# Changes to a minibinder against a maltogenic amylase domain protein

The target is the Maltogenic Amylase C-terminal domain-containing protein from Cyanophyceae.

Target sequence: MSGNDRYLREAMFGGEFGAFRSRGVHFFNEDNLVYQELAVILEIRRQKKALRRGRQYLRQISGDGENFDFPEMIGGQLRSVVPWSRILSDKEILLAINTDYNQPRTAWVTIDDALHISGEILTCIYSTEREQLGKQIPVEAKKGKAVQLTVPGAGFVIYE

Starting binder sequence: MDIFELAKDFAKILEESDDDEDDEELEKELLKRAKKFFDSSSAEEVIEFFYMFPRLLFFKNFQ

Folding the sequences together gives this model.
Amino acid sequence: MSGNDRYLREAMFGGEFGAFRSRGVHFFNEDNLVYQELAVILEIRRQKKALRRGRQYLRQISGDGENFDFPEMIGGQLRSVVPWSRILSDKEILLAINTDYNQPRTAWVTIDDALHISGEILTCIYSTEREQLGKQIPVEAKKGKAVQLTVPGAGFVIYE
Amino acid sequence: MDIFELAKDFAKILEESDDDEDDEELEKELLKRAKKFFDSSSAEEVIEFFYMFPRLLFFKNFQ
């Protein structure tokens, strides 16, 4: 396995898959909410062709809006926002996970420089924290173009 | 099957489907299969499914 493959496996799965162990069940009501959440994810996949057929671009992050790089492994682990885009034609969908299960994390995240204009709004179409649904964030002229987003601990968000 | 294999199986089934086919029927079948797994799983296992499944579904190279 190449070093890039090791990086991607840690970024996507973390070494243990036990990220939710101490969080319990406060994210979901097991009766109906679990099936509703799965249905929402499937519907987003069905409605958004870029999520099925789009090109994939790893995205860079910044804590200060000035110094951007890809998420960094420290001690063989990632504990940060990990973003990527799926782009089909002129449509970009931005996804981000947070591999830090203990806390939300906020980062500036790069997006395509040519597809967006500064001041354009991206809207949250999915979040593991429902209060973020519909949140609007502006595109800023940083490292080409970027947005500042927050991902819940061990969470997942999608912006378009 | 464990939670990781369930999530992989669902992502693979969806990746192999044709957009022109009855995706709604496929989704209903997947939800029915998920119910069987979730009914026998701990709350932690279900939460870990939702940690894993979006990654497998939306990040290319794990589909």

Every structure and binding outcome here is a computed prediction, with no measurement behind it.

## The binder's second and third helices

Step 1 applies Asp23Ile/Val46Ile to the starting binder. Asp23, in helix 2, only grazes target Arg45 and Arg46; Val46, in helix 3, rests on target Val34. For this variant, the modelled interface binds better, and it becomes the incumbent. Ile23 packs against target Arg46, and Ile46 reaches target Phe28 as well as Val34. Added nonpolar contact probably helps, though either change could be responsible.

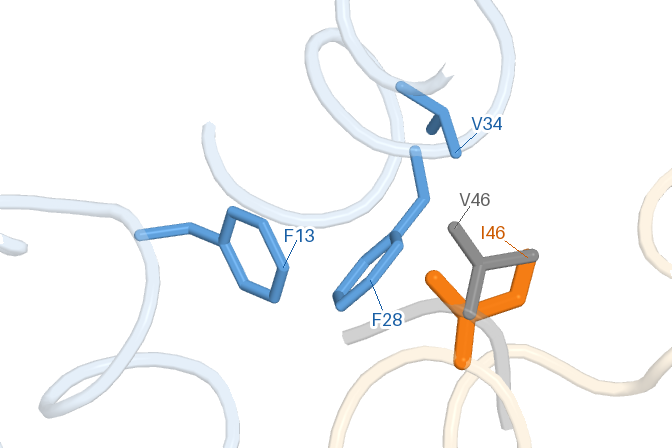
Val46Ile beside target Phe28 and Val34, with the old side chain gray, the new one orange and target residues blue. Each close-up shows one of several predicted models, with close polar atoms joined by dashes; only those that persist from model to model count as bonds in the text.

Step 2 is Ile23Glu/Arg55Met. Ile23 leans on target Arg46, and Arg55, in helix 3, on target Ile97. Given these changes, predicted binding drops, so the incumbent stays. The binder shifts: Glu23 forms a salt bridge with target Arg45, and Met55 touches target Met12, Phe13, Trp84 and Ile97. These contacts look favorable and do not explain the loss.

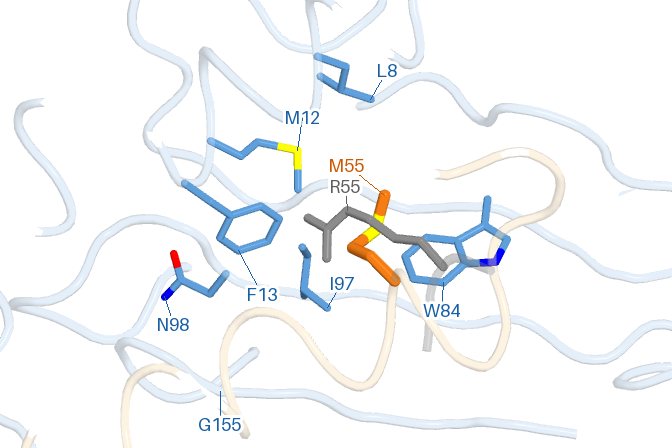
Arg55Met among target Met12, Phe13, Trp84 and Ile97.

Step 3 is Glu24Arg/Phe38Lys, both in helix 2. Glu24 pairs with target Arg46, and Phe38 covers target Val34. Should both changes be made, recognition is expected to deteriorate sharply, and neither is kept. The variant has no reliable placement on the target. Plausibly, Arg24 repels the former salt-bridge partner while Lys38 brings charge to a nonpolar contact.

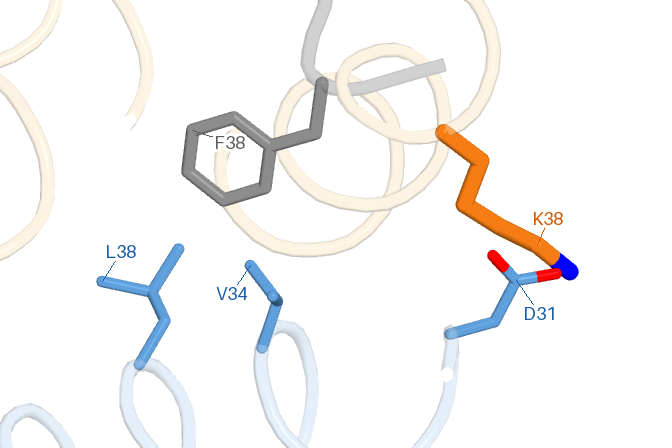
Phe38Lys, overlaid on the earlier pose, near target Val34 and Leu38.

Step 4 is Leu31Arg/Phe49Ile. Leu31, in helix 2, nestles among target Tyr35, Leu38, Ala39 and Leu42; Phe49, in helix 3, also meets target Leu38. For predicted binding, the pair is strongly detrimental and is dropped. No dependable complex emerges. Arginine likely suits this hydrophobic helix face poorly, and isoleucine may lack the ring's reach.

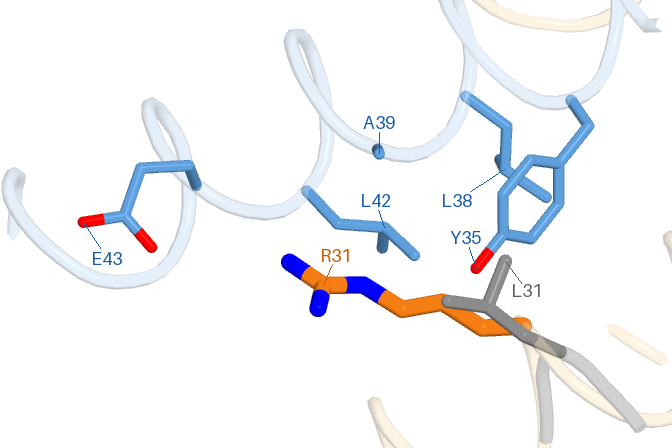
Leu31Arg facing target Tyr35, Leu38, Ala39 and Leu42.

## The binder's tail and the interface rim

Step 5 is Glu44Lys/Lys60Phe. Glu44, in helix 3, has no steady partner. Lys60, in the tail, makes a backbone hydrogen bond with target Gln56 and lies against target Arg86 despite their like charges. Once changed, the binder is predicted to grip far more loosely than the incumbent, which stands. Its position becomes uncertain, leaving the cause open, but removing an apparent charge conflict evidently guarantees nothing.

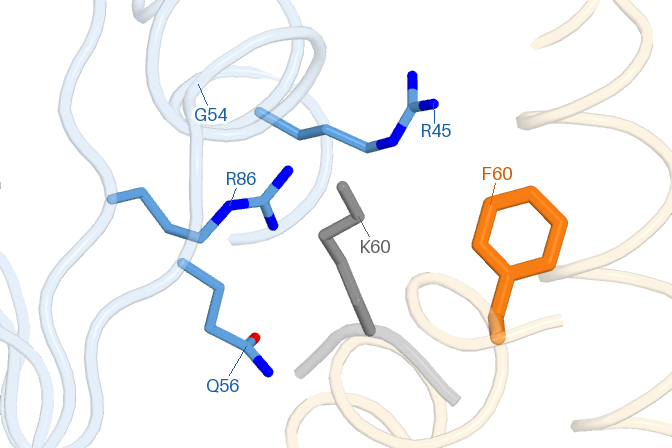
Lys60Phe, overlaid on the earlier pose, near target Gln56 and Arg86.

Step 6 is Asp20Glu/Tyr51Ile. Asp20, in helix 2, makes no lasting contact; Tyr51, in helix 3, touches target Tyr101 and Ala154. This variant's interface is computed to bind better, and both changes carry forward. Glu20 still lacks a steady partner, and Ile51 retains only target Ala154, so the contacts leave the gain unexplained.

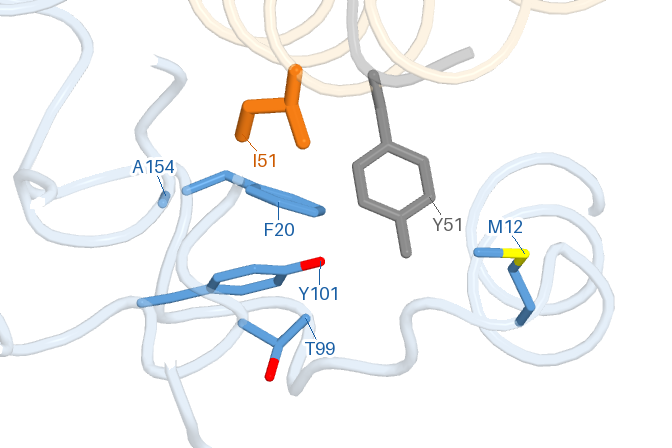
Tyr51Ile near target Tyr101 and Ala154.

Step 7 is Ala43Gly/Asn61Pro, in helix 3 and the tail. Neither original residue consistently touches the target. With this pair, predicted binding stays about level, and the incumbent is retained. The replacements also make no steady contact, which may be why they are tolerated.

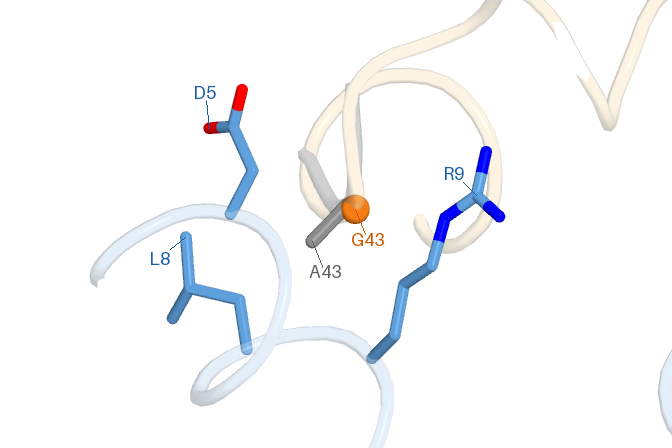
Ala43Gly near target Asp5, Leu8 and Arg9, with the old binder overlaid on the new pose.

## The target's helix face and neighboring pocket

Step 8 is Glu24Met/Glu27Asp/Phe58Val. Both helix 2 glutamates form salt bridges with target Arg46. Phe58, ending helix 3, occupies a pocket of target Ile41, Arg45, Leu51, Leu95 and Phe156, with backbone hydrogen bonds to target Trp84 and Arg86. Should all three be made, modelled recognition deteriorates greatly; none is kept. The binding mode is unresolved. Valine probably underfills the pocket, while the other changes may weaken the charge pairing.

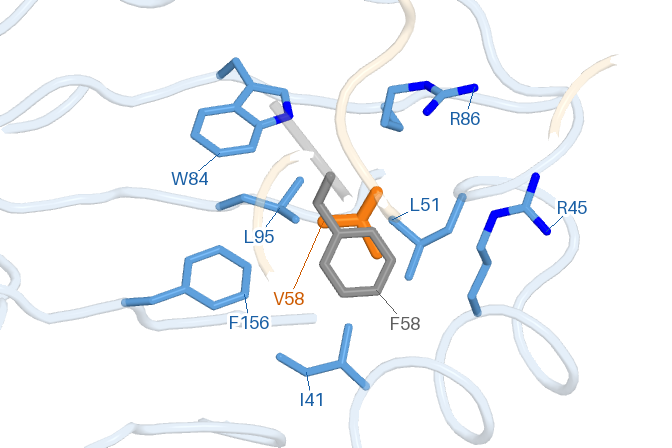
Phe58Val among target Ile41, Leu51, Leu95 and Phe156.

Step 9 is Phe53Tyr/Phe58Lys. Phe53, in helix 3, contacts target Leu38, Ile41 and Leu42, while Phe58 fills the pocket. For binding, the combination is predicted to be highly detrimental and is discarded. No trustworthy pose results. Both changes put polar groups against hydrophobic surfaces, where shedding water is probably costly.

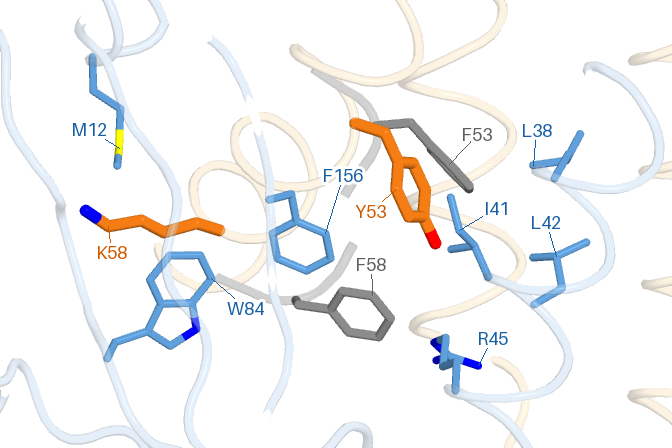
Phe53Tyr/Phe58Lys, overlaid on the earlier pose, with target Leu38, Ile41, Leu42 and Phe156.

Step 10 is Phe38Thr/Glu48Gln. Phe38 sits on target Val34; Glu48, in helix 3, has no regular partner. With both in place, the binder is expected to hold far more loosely, and the incumbent remains. Thr38 still touches target Val34, but the pose shifts, separating binder Glu24 from target Arg46 and binder Phe50 from target Leu38. The large ring may help seat the binder, although Glu48Gln could contribute.

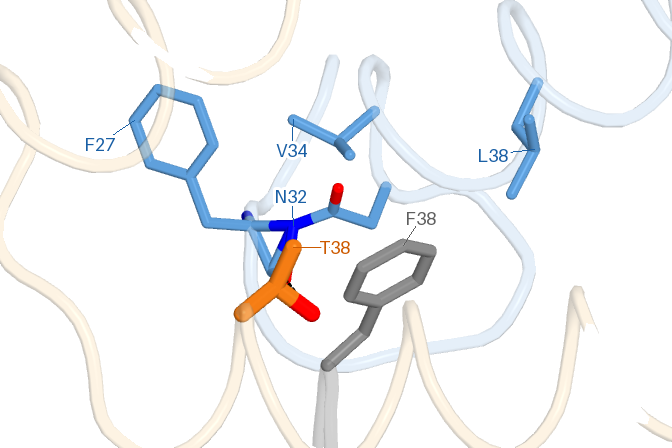
Phe38Thr beside target Val34 and Leu38.

## The binder's loops and helical contacts

Step 11 is Ser17Val/Glu44Lys/Asn61Pro. Ser17 lies in the loop after helix 1, and none of the three steadily touches the target. For this variant, the predicted interface binds better, making it the incumbent. The new residues also lack steady contacts. The pose shifts, bringing binder Ile23 onto target Arg52, while binder Asp18 and Glu24 lose salt bridges to target Arg45 and Arg46, respectively. The benefit is presumably indirect. Glu44Lys is tolerated here, which casts suspicion on Lys60Phe in step 5.

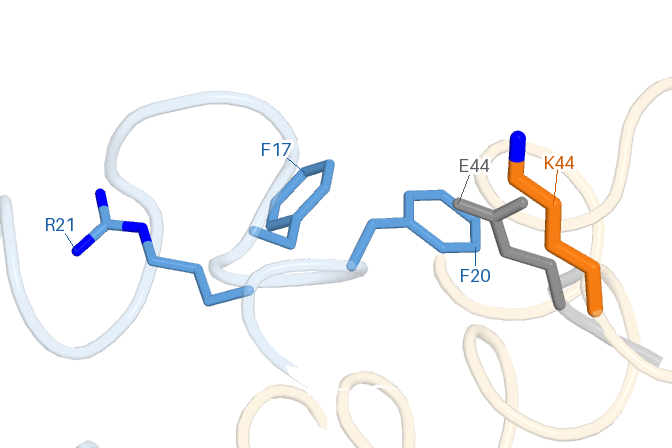
Glu44Lys near target Phe17, Phe20 and Arg21.

Step 12 is Ile23Leu/Leu31Gly/Leu56Val. Ile23 meets target Arg46 and Arg52, Leu31 sits on the target's hydrophobic helix face, and Leu56, in helix 3, has no stable contact. Given this trio, computed binding drops steeply, and the incumbent holds. The variant cannot be placed reliably. Glycine removes the side chain and tends to destabilize helices, so losing Leu31 is a plausible cause, consistent with step 4 but not isolated.

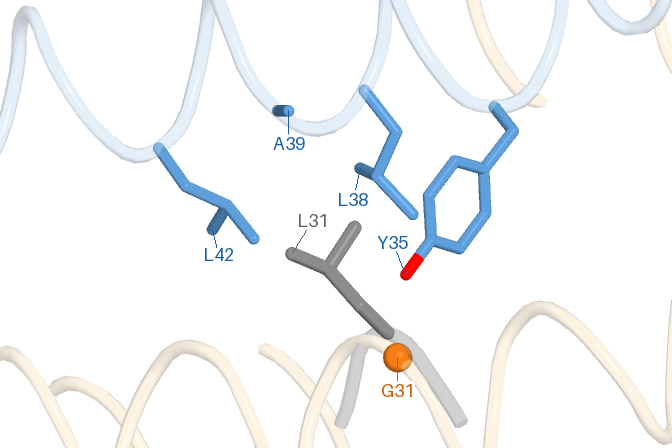
Leu31Gly, overlaid on the earlier pose, opposite target Tyr35, Leu38, Ala39 and Leu42.

## Around the target's strands

Step 13 is Pro54Ile/Arg55Leu. These helix 3 neighbors touch target Phe156 and Ile97, respectively. Should both be replaced, recognition is predicted to deteriorate severely, so they stay. Ile54 and Leu55 keep those partners, and Ile54 adds target Ile41. However, the binder moves: its Leu14 loses a backbone hydrogen bond to target Arg45, and its Glu20 and Ile23 lose a salt bridge and packing with target Arg52. Local repacking may come at the expense of distant contacts.

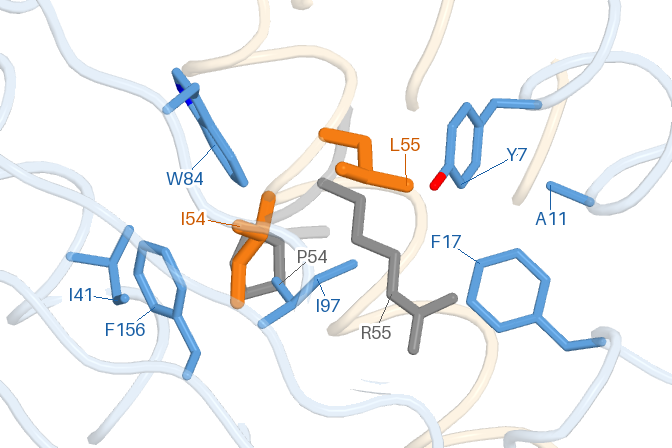
Pro54Ile/Arg55Leu near target Ile41, Ile97 and Phe156.

Step 14 is Ser42Asn/Ala43Gly/Arg55Leu. Ser42 and Ala43, where a loop enters helix 3, lack steady partners; Arg55 rests on target Ile97. For modelled binding, the set is very detrimental and is not kept. No convincing arrangement appears. Ala43Gly is tolerated in step 7, whereas Arg55 replacements also accompany the losses in steps 2 and 13. Arginine may therefore matter here, though its contact does not show why.

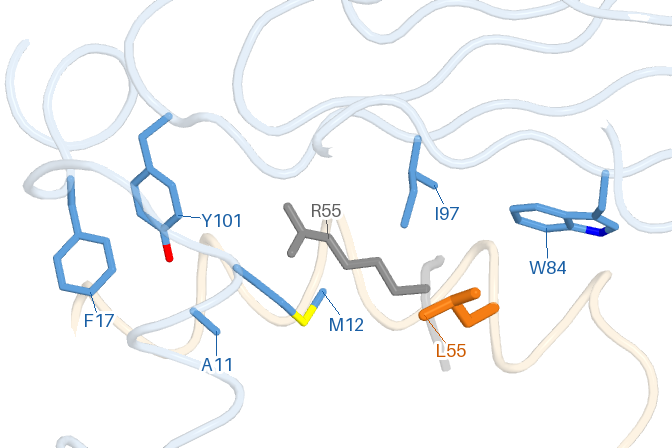
Arg55Leu near target Met12, Trp84 and Ile97.

## The target's arginines and their surroundings

Step 15 is Phe4Tyr/Ile23Ala. Phe4, in helix 1, has no persistent contact; Ile23 lies against target Arg46 and Arg52. Once these changes are made, the predicted grip is looser than the incumbent's, and both are dropped. Tyr4 merely brushes target Phe13, and Ala23 loses the arginines. Alanine is probably too short to reach their nonpolar stems, a reading that fits step 1.

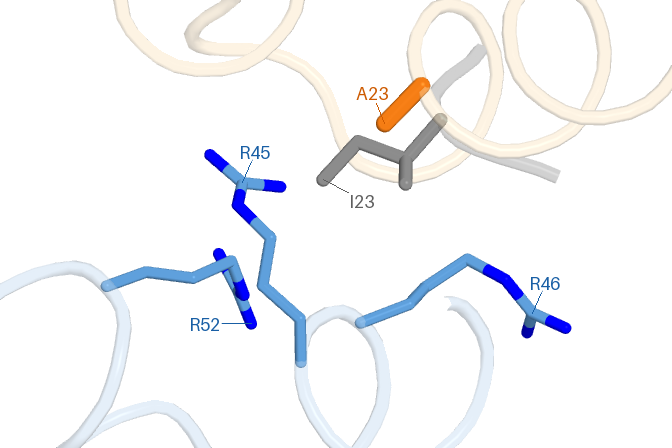
Ile23Ala beside target Arg45, Arg46 and Arg52.

Step 16 is Lys35Asn/Phe58Pro. Lys35, in helix 2, lies along target Tyr35, and Phe58 fills the pocket, now also touching target Ile158. This variant's interface is predicted to bind far worse, leaving the incumbent in place. Its geometry is uncertain. Proline cannot fill the ring's space and may disturb the backbone hydrogen bonds; like steps 8 and 9, this suggests the pocket needs a large hydrophobic group.

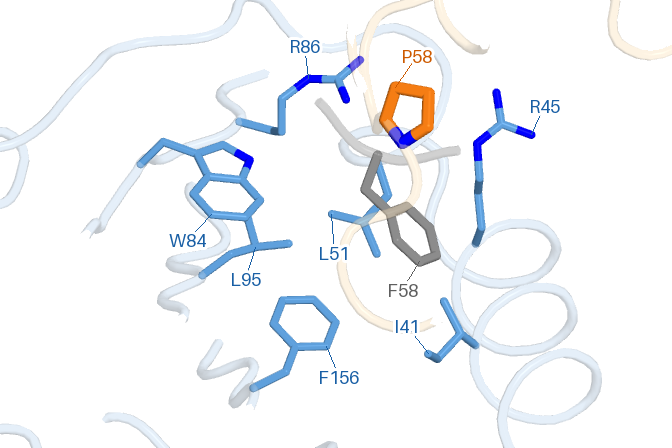
Phe58Pro among target Ile41, Trp84, Arg86 and Phe156.

Step 17 is Phe38Ala/Lys60Gln. Phe38 covers target Val34 and Leu38, while Lys60 engages target Gln56 and Arg86. Given this pair, expected binding falls sharply, and neither change advances. The model settles on no clear pose. Lost aromatic packing would fit steps 3 and 10, but losing Lys60 would fit step 5.

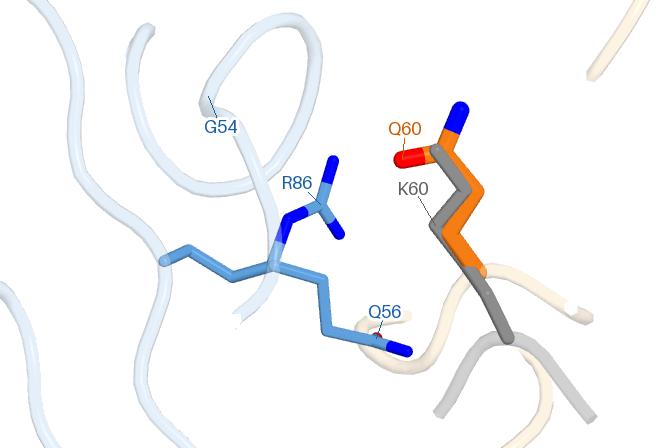
Lys60Gln near target Gly54, Gln56 and Arg86.

Step 18 is Lys8Val/Glu24Gln/Leu57Gln. Lys8, in helix 1, has no steady partner; Glu24 touches target Arg46, and Leu57, in helix 3, target Arg45. Should these be made, predicted recognition deteriorates greatly, and the incumbent stays. No reliable contacts can be read. Removing negative charge near the target's arginines and making position 57 polar could both contribute.

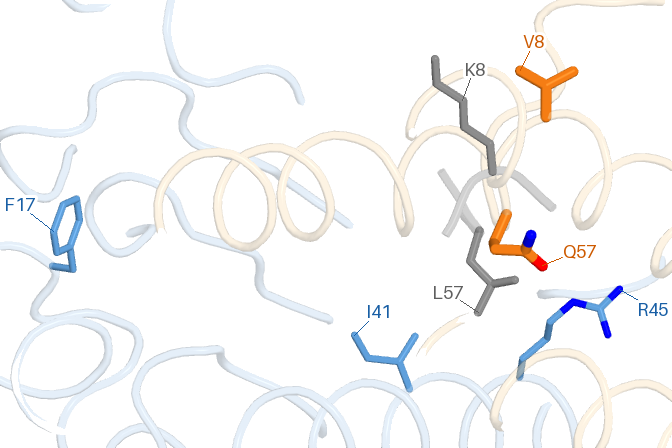
Leu57Gln and Lys8Val with target Phe17, Ile41 and Arg45.

## The whole interface

The best design is the incumbent from step 11, carrying Ser17Val/Asp20Glu/Asp23Ile/Glu44Lys/Val46Ile/Tyr51Ile/Asn61Pro. It is predicted to bind far better than the start, with a confidently modelled interface.

Final binder sequence: MDIFELAKDFAKILEEVDDEEDIEELEKELLKRAKKFFDSSSAKEIIEFFIMFPRLLFFKPFQ

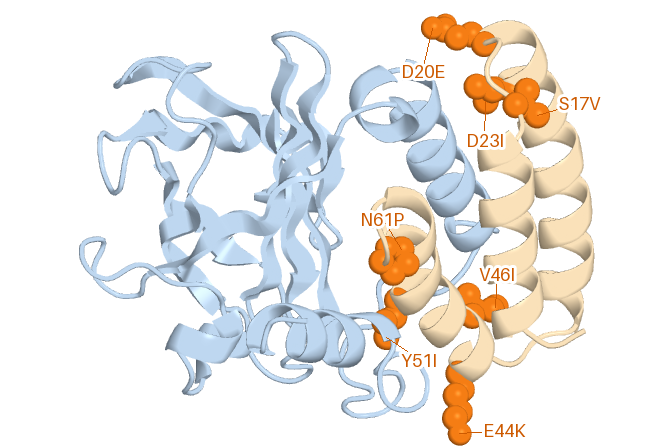
The final complex, with the target pale blue, the binder pale orange and side chains that differ from the start as orange spheres.

The predictions favor a binder with a bulky hydrophobic center. Its Phe58 fills the pocket between the target's helices and strands, with backbone hydrogen bonds to target Trp84 and Arg86. Its Leu31, Phe38, Ile46, Phe49, Phe50 and Phe53 cover the target helix from Val34 to Leu42.

Around that center, they favor acidic binder residues at 15, 18, 20, 24 and 27 facing target Arg45, Arg46, Arg52 and Arg53, with binder Ile23 and Leu57 supplying nonpolar packing against that cluster. They also favor keeping binder Pro54, Arg55 and Lys60 along the target's strands.

The predictions argue against shrinking the central hydrophobic side chains or making them polar, removing acids near target Arg46, and trading binder Arg55 for a nonpolar residue. Because every step combines changes, these preferences are inferences, best supported where different variants agree: binder positions 31, 38, 55 and 58.